Editing a nanobody against a RelE-like nuclease domain protein

The target is a Phage-Barnase-EndoU-ColicinE5/D-RelE like nuclease 2 domain-containing protein, possibly just one domain of it. Its site combines an acidic helix bearing exposed hydrophobic side chains with neighboring strands and loops.

Target sequence: MNVVISKNRVPIRLTDERWVHITEEHSEMAGYYFEILETIENPEVIYKGREGEFIAVKEIEKSKYIVVIYKETSKEDGFVITSFLTKRKKQLERRPKIWEK

Starting binder, a 126-residue nanobody: QVQLQESGGGLVQPGSSLRLSCAASGFTFDDYAMHWVRQAPGKGPEWVSIISSLGEITNYATSVKGRFSISRDNPSKTLYLQMNSLRPEDSAVYYCARPRGRGGRSWPPNIGKLYRGQGTQVTVSS

Here is the predicted structure of the unmutated complex.
Amino acid sequence: MNVVISKNRVPIRLTDERWVHITEEHSEMAGYYFEILETIENPEVIYKGREGEFIAVKEIEKSKYIVVIYKETSKEDGFVITSFLTKRKKQLERRPKIWEK
Amino acid sequence: QVQLQESGGGLVQPGSSLRLSCAASGFTFDDYAMHWVRQAPGKGPEWVSIISSLGEITNYATSVKGRFSISRDNPSKTLYLQMNSLRPEDSAVYYCARPRGRGGRSWPPNIGKLYRGQGTQVTVSS
């Protein structure tokens, strides 16, 4: 299990259970463990989700984005919900932008 | 042009410490995770360590974990490797390395796709 500090200064946990879930649901994420944490640390943009989650996005290659969805349960704890790669981020751009690089 | 200049290698006895430095230029240093890679004579390259772009997350090869510490100073565009409790099997040319893009596989890294400097020789011998 690894922890990274969000832009709101909240420690975000990536648990072994969540990592297994991510790779089972999004097999393209195999090999991108570090990039999940890196995207929370140094995103290009963060959107707000419908249920209060945070959606961090970074372009990792031309027109290829890593999306990391995480939650801050308190000022002292948060966790990664899921992550995936996408070539299209336009649907996310309709969400409130709460941080931008 | 991406420029990576390693320094700080030398000849030391087993159990000694060394601190390697890497001066980076020609790119936005704090946008990239950075690696150390080493290569002993007659062997393939071996990944040693990674540090995230802002320095919050690190990881190490099992052969060096607990003895080596990676760090970075983004204002000075410098990457470091503190090597403690050195062993003869740590003898190698050590390379500072940058991914080609701002993202990439973290485990295992594709060493062939990294930009590397010229390297600095570390020799651990009695």
């Amino acid at each position: 299990m690894n922890v990274v500090i969000s832009k709101n200064r909240v420690p975000i946990r990536l648990t072994d259970e969540r990592w297994v879930h991510i790779t089972e649901e999004h097999s393209e994420m195999a090999g991108y463990y570090f990039e999940i944490l890196e995207t929370i640390e140094n995103p290009e943009v963060i959107y707000k989700g419908r249920e209060g989650e945070f959606i961090a996005v970074k372009e990792i290659e031309k027109s290829k984005y890593i999306v990391v969805i995480y939650k801050e349960t308190s000022k002292e704890d948060g966790f990664v919900i899921t992550s995936f790669l996408t070539k299209r981020k336009k649907q996310l751009e309709r969400r409130p932008k709460i941080w931008e690089k | 042009q991406v420029q990576l200049q390693e320094s700080g290698g030398g000849l030391v006895q087993p159990g000694s410490s060394l601190r390697l430095s890497c001066a980076a230029s020609g790119f936005t240093f704090d946008d990239y995770a950075m690696h150390w890679v080493r290569q002993a004579p007659g062997k393939g390259p071996e990944w040693v360590s990674i540090i995230s772009s802002l320095g919050e997350i690190t990881n190490y090869a099992t052969s060096v974990k607990g003895r080596f510490s990676i760090s970075r100073d983004n204002p000075s565009k410098t990457l470091y490797l503190q090597m403690n409790s050195l062993r003869p099997e740590d003898s190698a040319v050590y390379y500072c390395a940058r991914p080609r893009g701002r993202g990439g596989r973290s485990w295992p890294p594709n060493i062939g796709k990294l930009y590397r400097g010229q390297g600095t020789q570390v020799t651990v011998s009695s």

All structures and outcomes here are computed, and none has been checked by experiment. Numbering runs sequentially along each chain, not by an antibody scheme. Each mutant is compared with the parent sequence, meaning the best binder so far.

What happens on changing arginine 102 to glycine?

Prediction: The mutant comes out behind. Arg102, in the binder's CDR3 loop, forms a salt bridge with target Glu44. Glycine cannot pair with that charge and may also loosen the loop. The mutant has no reliable placement on the target, so this explanation is an inference.

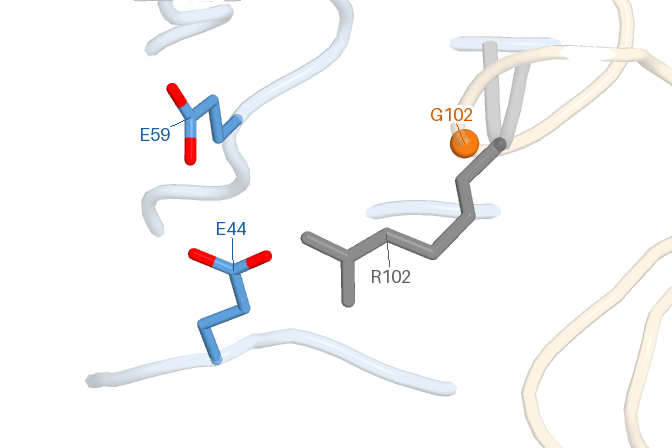
Arginine 102 to glycine near target Glu44 and Glu59, with the old side chain gray, the new residue orange and target residues blue. In every panel, a dashed line is a polar contact in that particular model; the discussion ignores those that don't recur across predictions.

How does serine 53 to histidine fare?

Prediction: Predicted binding is far weaker. In CDR2, Ser53 hydrogen-bonds to target Glu38 and Asn42, and its backbone also bonds to Glu38. A ring may not fit such close quarters, though the mutant's position is uncertain.

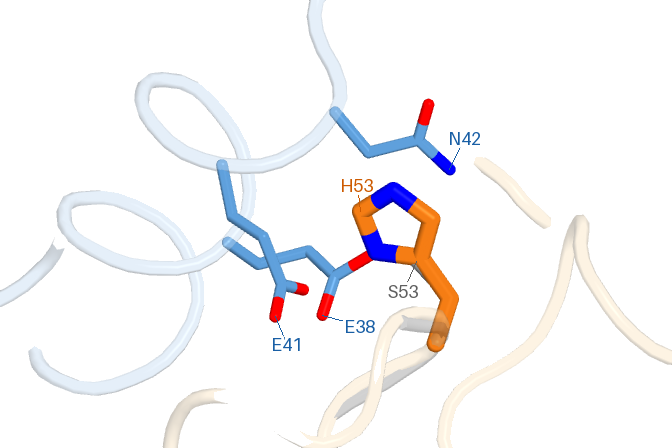
Serine 53 to histidine, overlaid on the parent's pose, with target Glu38, Glu41 and Asn42.

What about arginine 102 to tryptophan?

Prediction: The calculation strongly disfavors it. No dependable arrangement emerges, but tryptophan, like glycine, gives up the salt bridge to target Glu44. With both a tiny and a bulky replacement behind, charge seems to matter here.

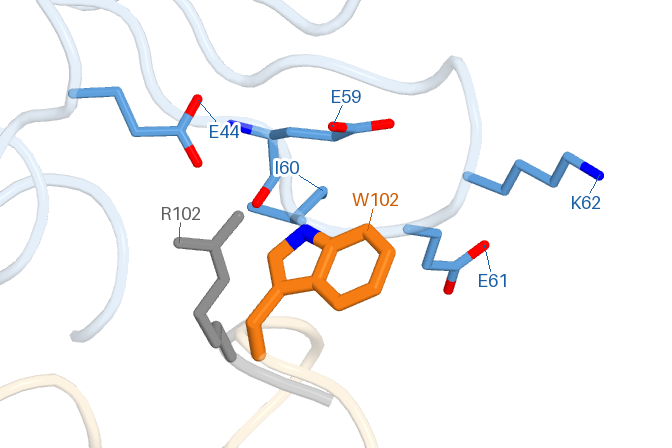
Arginine 102 to tryptophan near target Glu44 and Glu59 through Lys62.

What does glycine 55 to lysine do?

Prediction: It is expected to weaken binding greatly. Gly55 in CDR2 bonds to target Glu41 through its backbone. Lysine might seem a natural partner for that acid, yet the mutant finds no convincing fit. The turn may need a backbone shape that glycine adopts more easily.

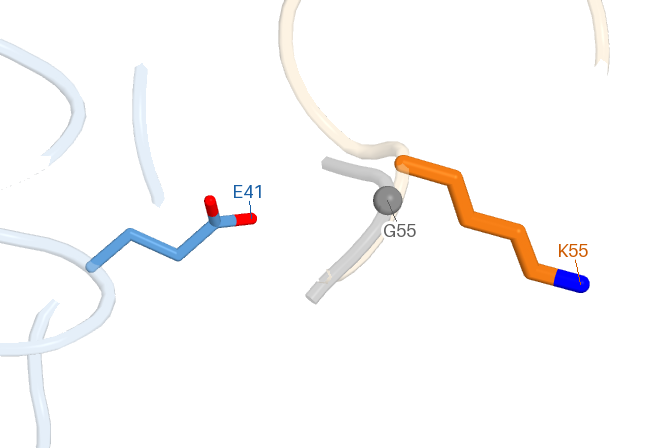
Glycine 55 to lysine beside target Glu41.

Where does serine 52 to asparagine land?

Prediction: Far behind the parent sequence. Ser52 in CDR2 rests against target Phe34 and hydrogen-bonds to Glu41. Asparagine can also donate a hydrogen bond, but perhaps reaches too far for this spot. Its own contacts are unresolved.

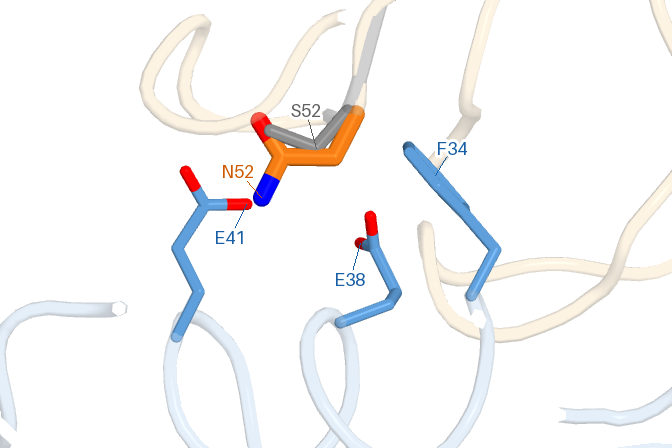
Serine 52 to asparagine, overlaid on the parent's pose, with target Phe34, Glu38 and Glu41.

And serine 52 to arginine?

Prediction: This mutant is far inferior by the score. Arginine could in principle pair with target Glu41, but no trustworthy complex results. There is probably too little room where serine sits between target Phe34 and Glu41.

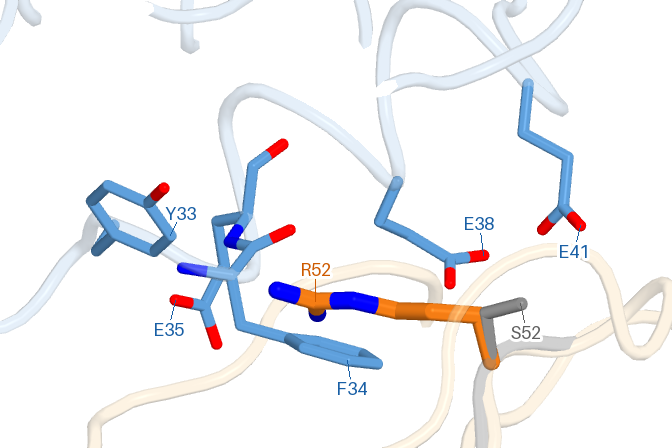
Serine 52 to arginine, overlaid on the parent's pose, near target Phe34, Glu35, Glu38 and Glu41.

What follows from serine 53 to threonine?

Prediction: Modelled binding is much weaker. Threonine retains a hydroxyl like the one serine offers target Glu38 and Asn42, adding only a methyl group. That branch may crowd the site or misdirect the hydroxyl, but the structure is too uncertain to tell.

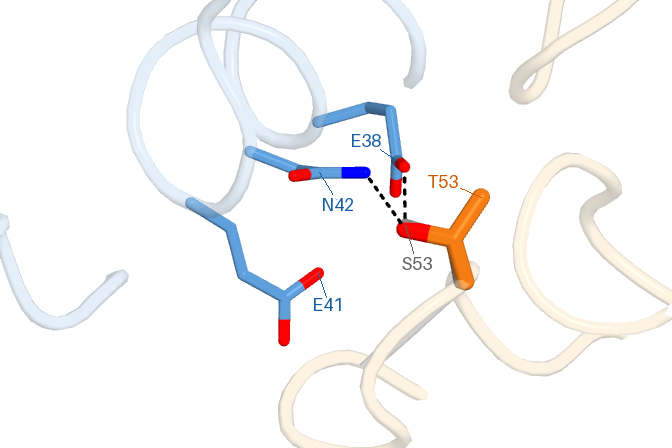
Serine 53 to threonine with target Glu38, Glu41 and Asn42.

How does serine 52 to methionine compare?

Prediction: It is disfavored by the calculation. Methionine lacks the hydroxyl that bonds to target Glu41, and its placement is unclear. The setback is smaller than with asparagine or arginine, perhaps because a flexible, oily chain is more tolerable beside target Phe34.

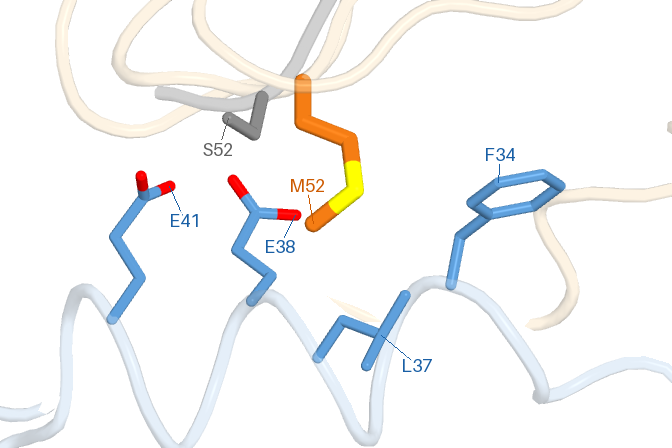
Serine 52 to methionine among target Phe34, Leu37, Glu38 and Glu41.

What is the effect of serine 53 to arginine?

Prediction: The mutant falls far behind. Serine's hydroxyl bonds to target Glu38 and Asn42 are lost, with no credible new contacts to inspect. Opposite charge apparently cannot substitute for a close fit.

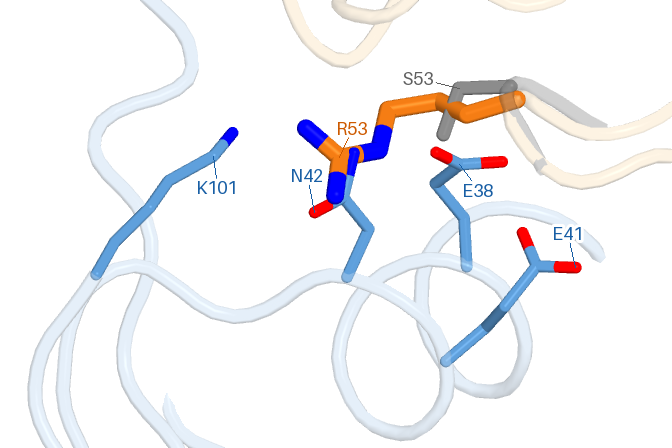
Serine 53 to arginine, overlaid on the parent's pose, with target Glu38, Glu41, Asn42 and Lys101.

What comes of arginine 105 to serine?

Prediction: The two are about level, and the parent sequence stays. Arg105 in CDR3 leans on target Tyr32, whereas serine touches Phe34 and Glu35 and bonds to Glu35 through both backbone and side chain. Nearby, binder Gly103 gains a backbone bond to target Ile60, binder Ser106 meets target Tyr32, and the backbone bond to target Gly31 passes from binder Ser106 to Trp107. The loop seems to trade one set of contacts for a comparable one.

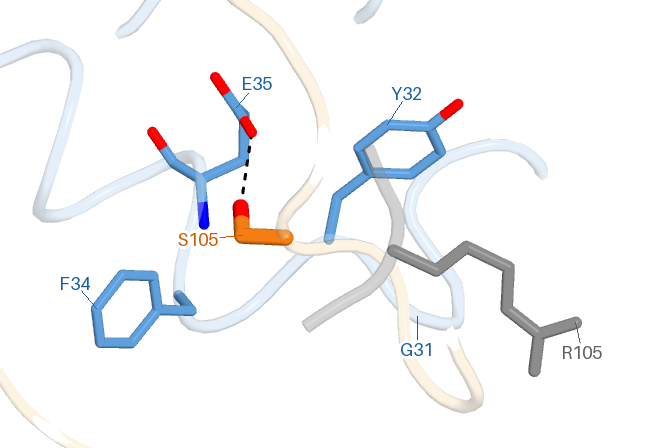
Arginine 105 to serine with target Gly31, Tyr32, Phe34 and Glu35.

How does glycine 104 to methionine turn out?

Prediction: Computed binding is weaker. The backbone of Gly104 in CDR3 hydrogen-bonds to target Glu35. Adding a side chain could hinder that close approach, although the mutant cannot be positioned with confidence.

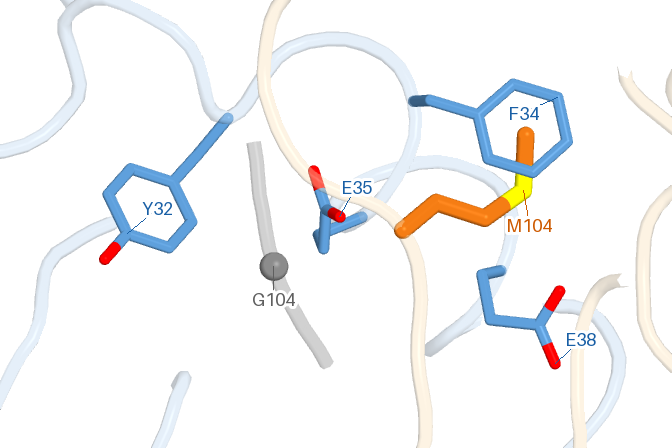
Glycine 104 to methionine, overlaid on the parent's pose, with target Tyr32, Phe34, Glu35 and Glu38.

What about isoleucine 57 to phenylalanine?

Prediction: The mutant is inferior by the score. Ile57 in CDR2 nestles against a hydrophobic patch of target Val4, Phe34 and Leu37. Phenylalanine keeps Val4 and Leu37 but loses Phe34, suggesting that a branched chain matches this surface better than a flat ring.

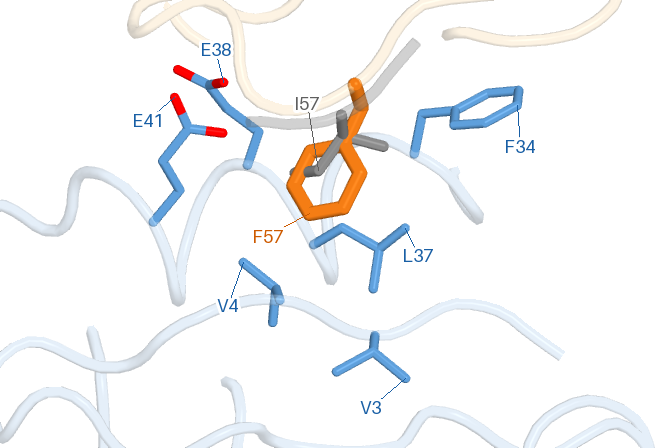
Isoleucine 57 to phenylalanine near target Val4, Phe34 and Leu37.

What does serine 52 to histidine bring?

Prediction: A large drop in expected binding. Serine's contacts with target Phe34 and Glu41 give way to an ill-defined complex. Polar, charged, oily and aromatic replacements have all lost here, which points to a need for serine's small size, its hydroxyl, or both.

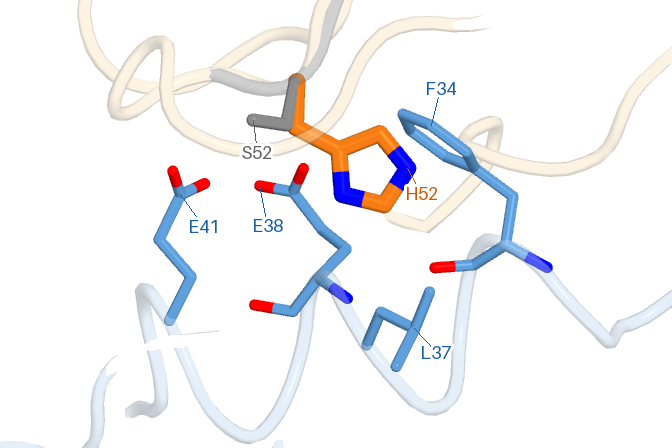
Serine 52 to histidine, overlaid on the parent's pose, with target Phe34, Leu37, Glu38 and Glu41.

How does lysine 113 to aspartate fare?

Prediction: It comes out ahead and becomes the parent sequence. Neither residue at this CDR3 position touches the target consistently, so contacts do not explain the gain. An indirect effect of the charge reversal on loop shape is one possibility.

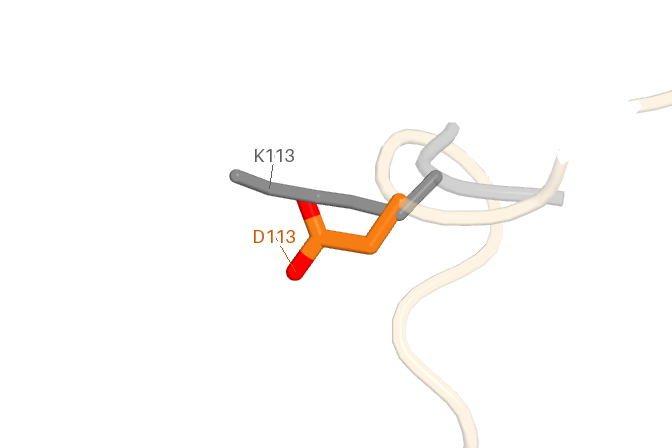
Lysine 113 to aspartate, with no target residue close enough to draw.

What happens with arginine 105 to isoleucine?

Prediction: It is heavily disfavored, so arginine stays. In the current parent sequence, Arg105 lies against target Gly31. Isoleucine instead meets target Phe34 and Glu38 and bonds to Glu35 through its backbone. Since serine was tolerated in the earlier parent, the trouble may be a branched, nonpolar group beside acids more than the lost charge.

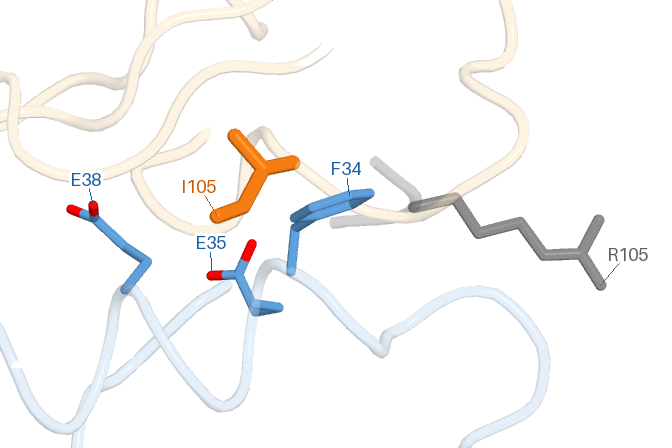
Arginine 105 to isoleucine, with the parent overlaid on the mutant's pose, near target Phe34, Glu35 and Glu38.

Where does glutamate 56 to glutamine land?

Prediction: This edit is predicted to strengthen binding, and it is kept. Glu56 in CDR2 bonds to the backbone of target Ile5, but it also sits against the like-charged target Glu41. Glutamine preserves the Ile5 bond, the contact with Glu41 and a backbone bond to it, while adding packing against target Val4 and Ile5. Binder Ser53 also gains backbone and side-chain bonds to Glu41. The likely reason is that a neutral amide of similar shape relieves the repulsion.

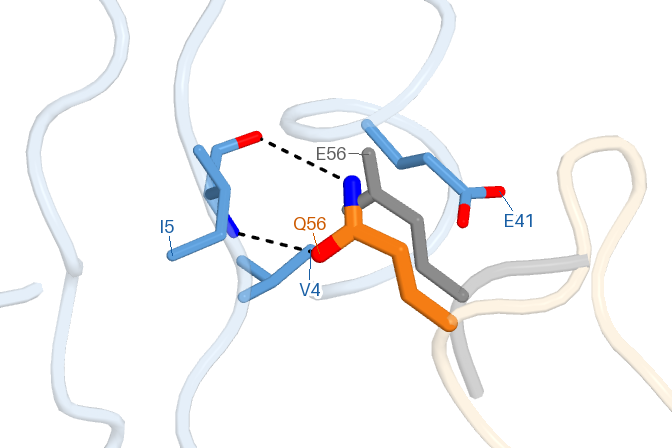
Glutamate 56 to glutamine with target Val4, Ile5 and Glu41.

The best design carries lysine 113 to aspartate and glutamate 56 to glutamine. It is far superior to the start by the score, and its predicted interface is moderately confident.

Final sequence: QVQLQESGGGLVQPGSSLRLSCAASGFTFDDYAMHWVRQAPGKGPEWVSIISSLGQITNYATSVKGRFSISRDNPSKTLYLQMNSLRPEDSAVYYCARPRGRGGRSWPPNIGDLYRGQGTQVTVSS

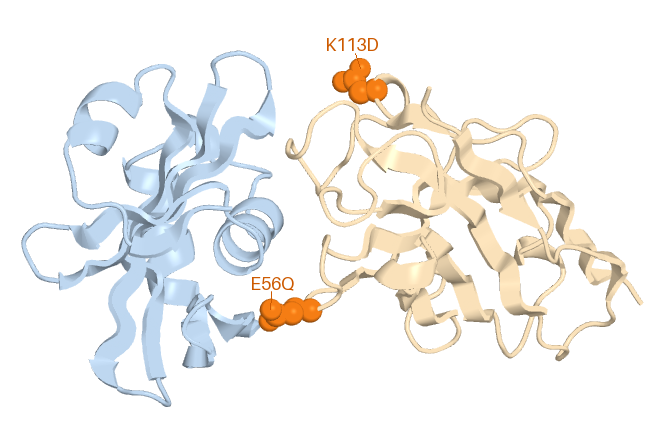
The final complex, with the target pale blue, the binder pale orange and the edited side chains, Gln56 and Asp113, as orange spheres.

So what does this target want? The predictions favor a CDR2 fitted closely around target Glu38, Glu41 and Asn42. That means serines at binder positions 52 and 53, glycine at 55 and a neutral amide at 56, with isoleucine at 57 covering the hydrophobic patch. In CDR3, they favor arginine at 102 to pair with target Glu44, glycine at 104, a polar residue at 105 and, for unclear reasons, aspartate at 113. Binder Asp30, Asp31, Leu54 and Ser106 also contribute modelled contacts, though no edit tests them.

The calculations argue against enlarging the small residues, even to offer this acidic surface a positive charge. They also disfavor removing the charge at 102, placing phenylalanine at 57 or isoleucine at 105, and leaving an acid at 56 beside target Glu41.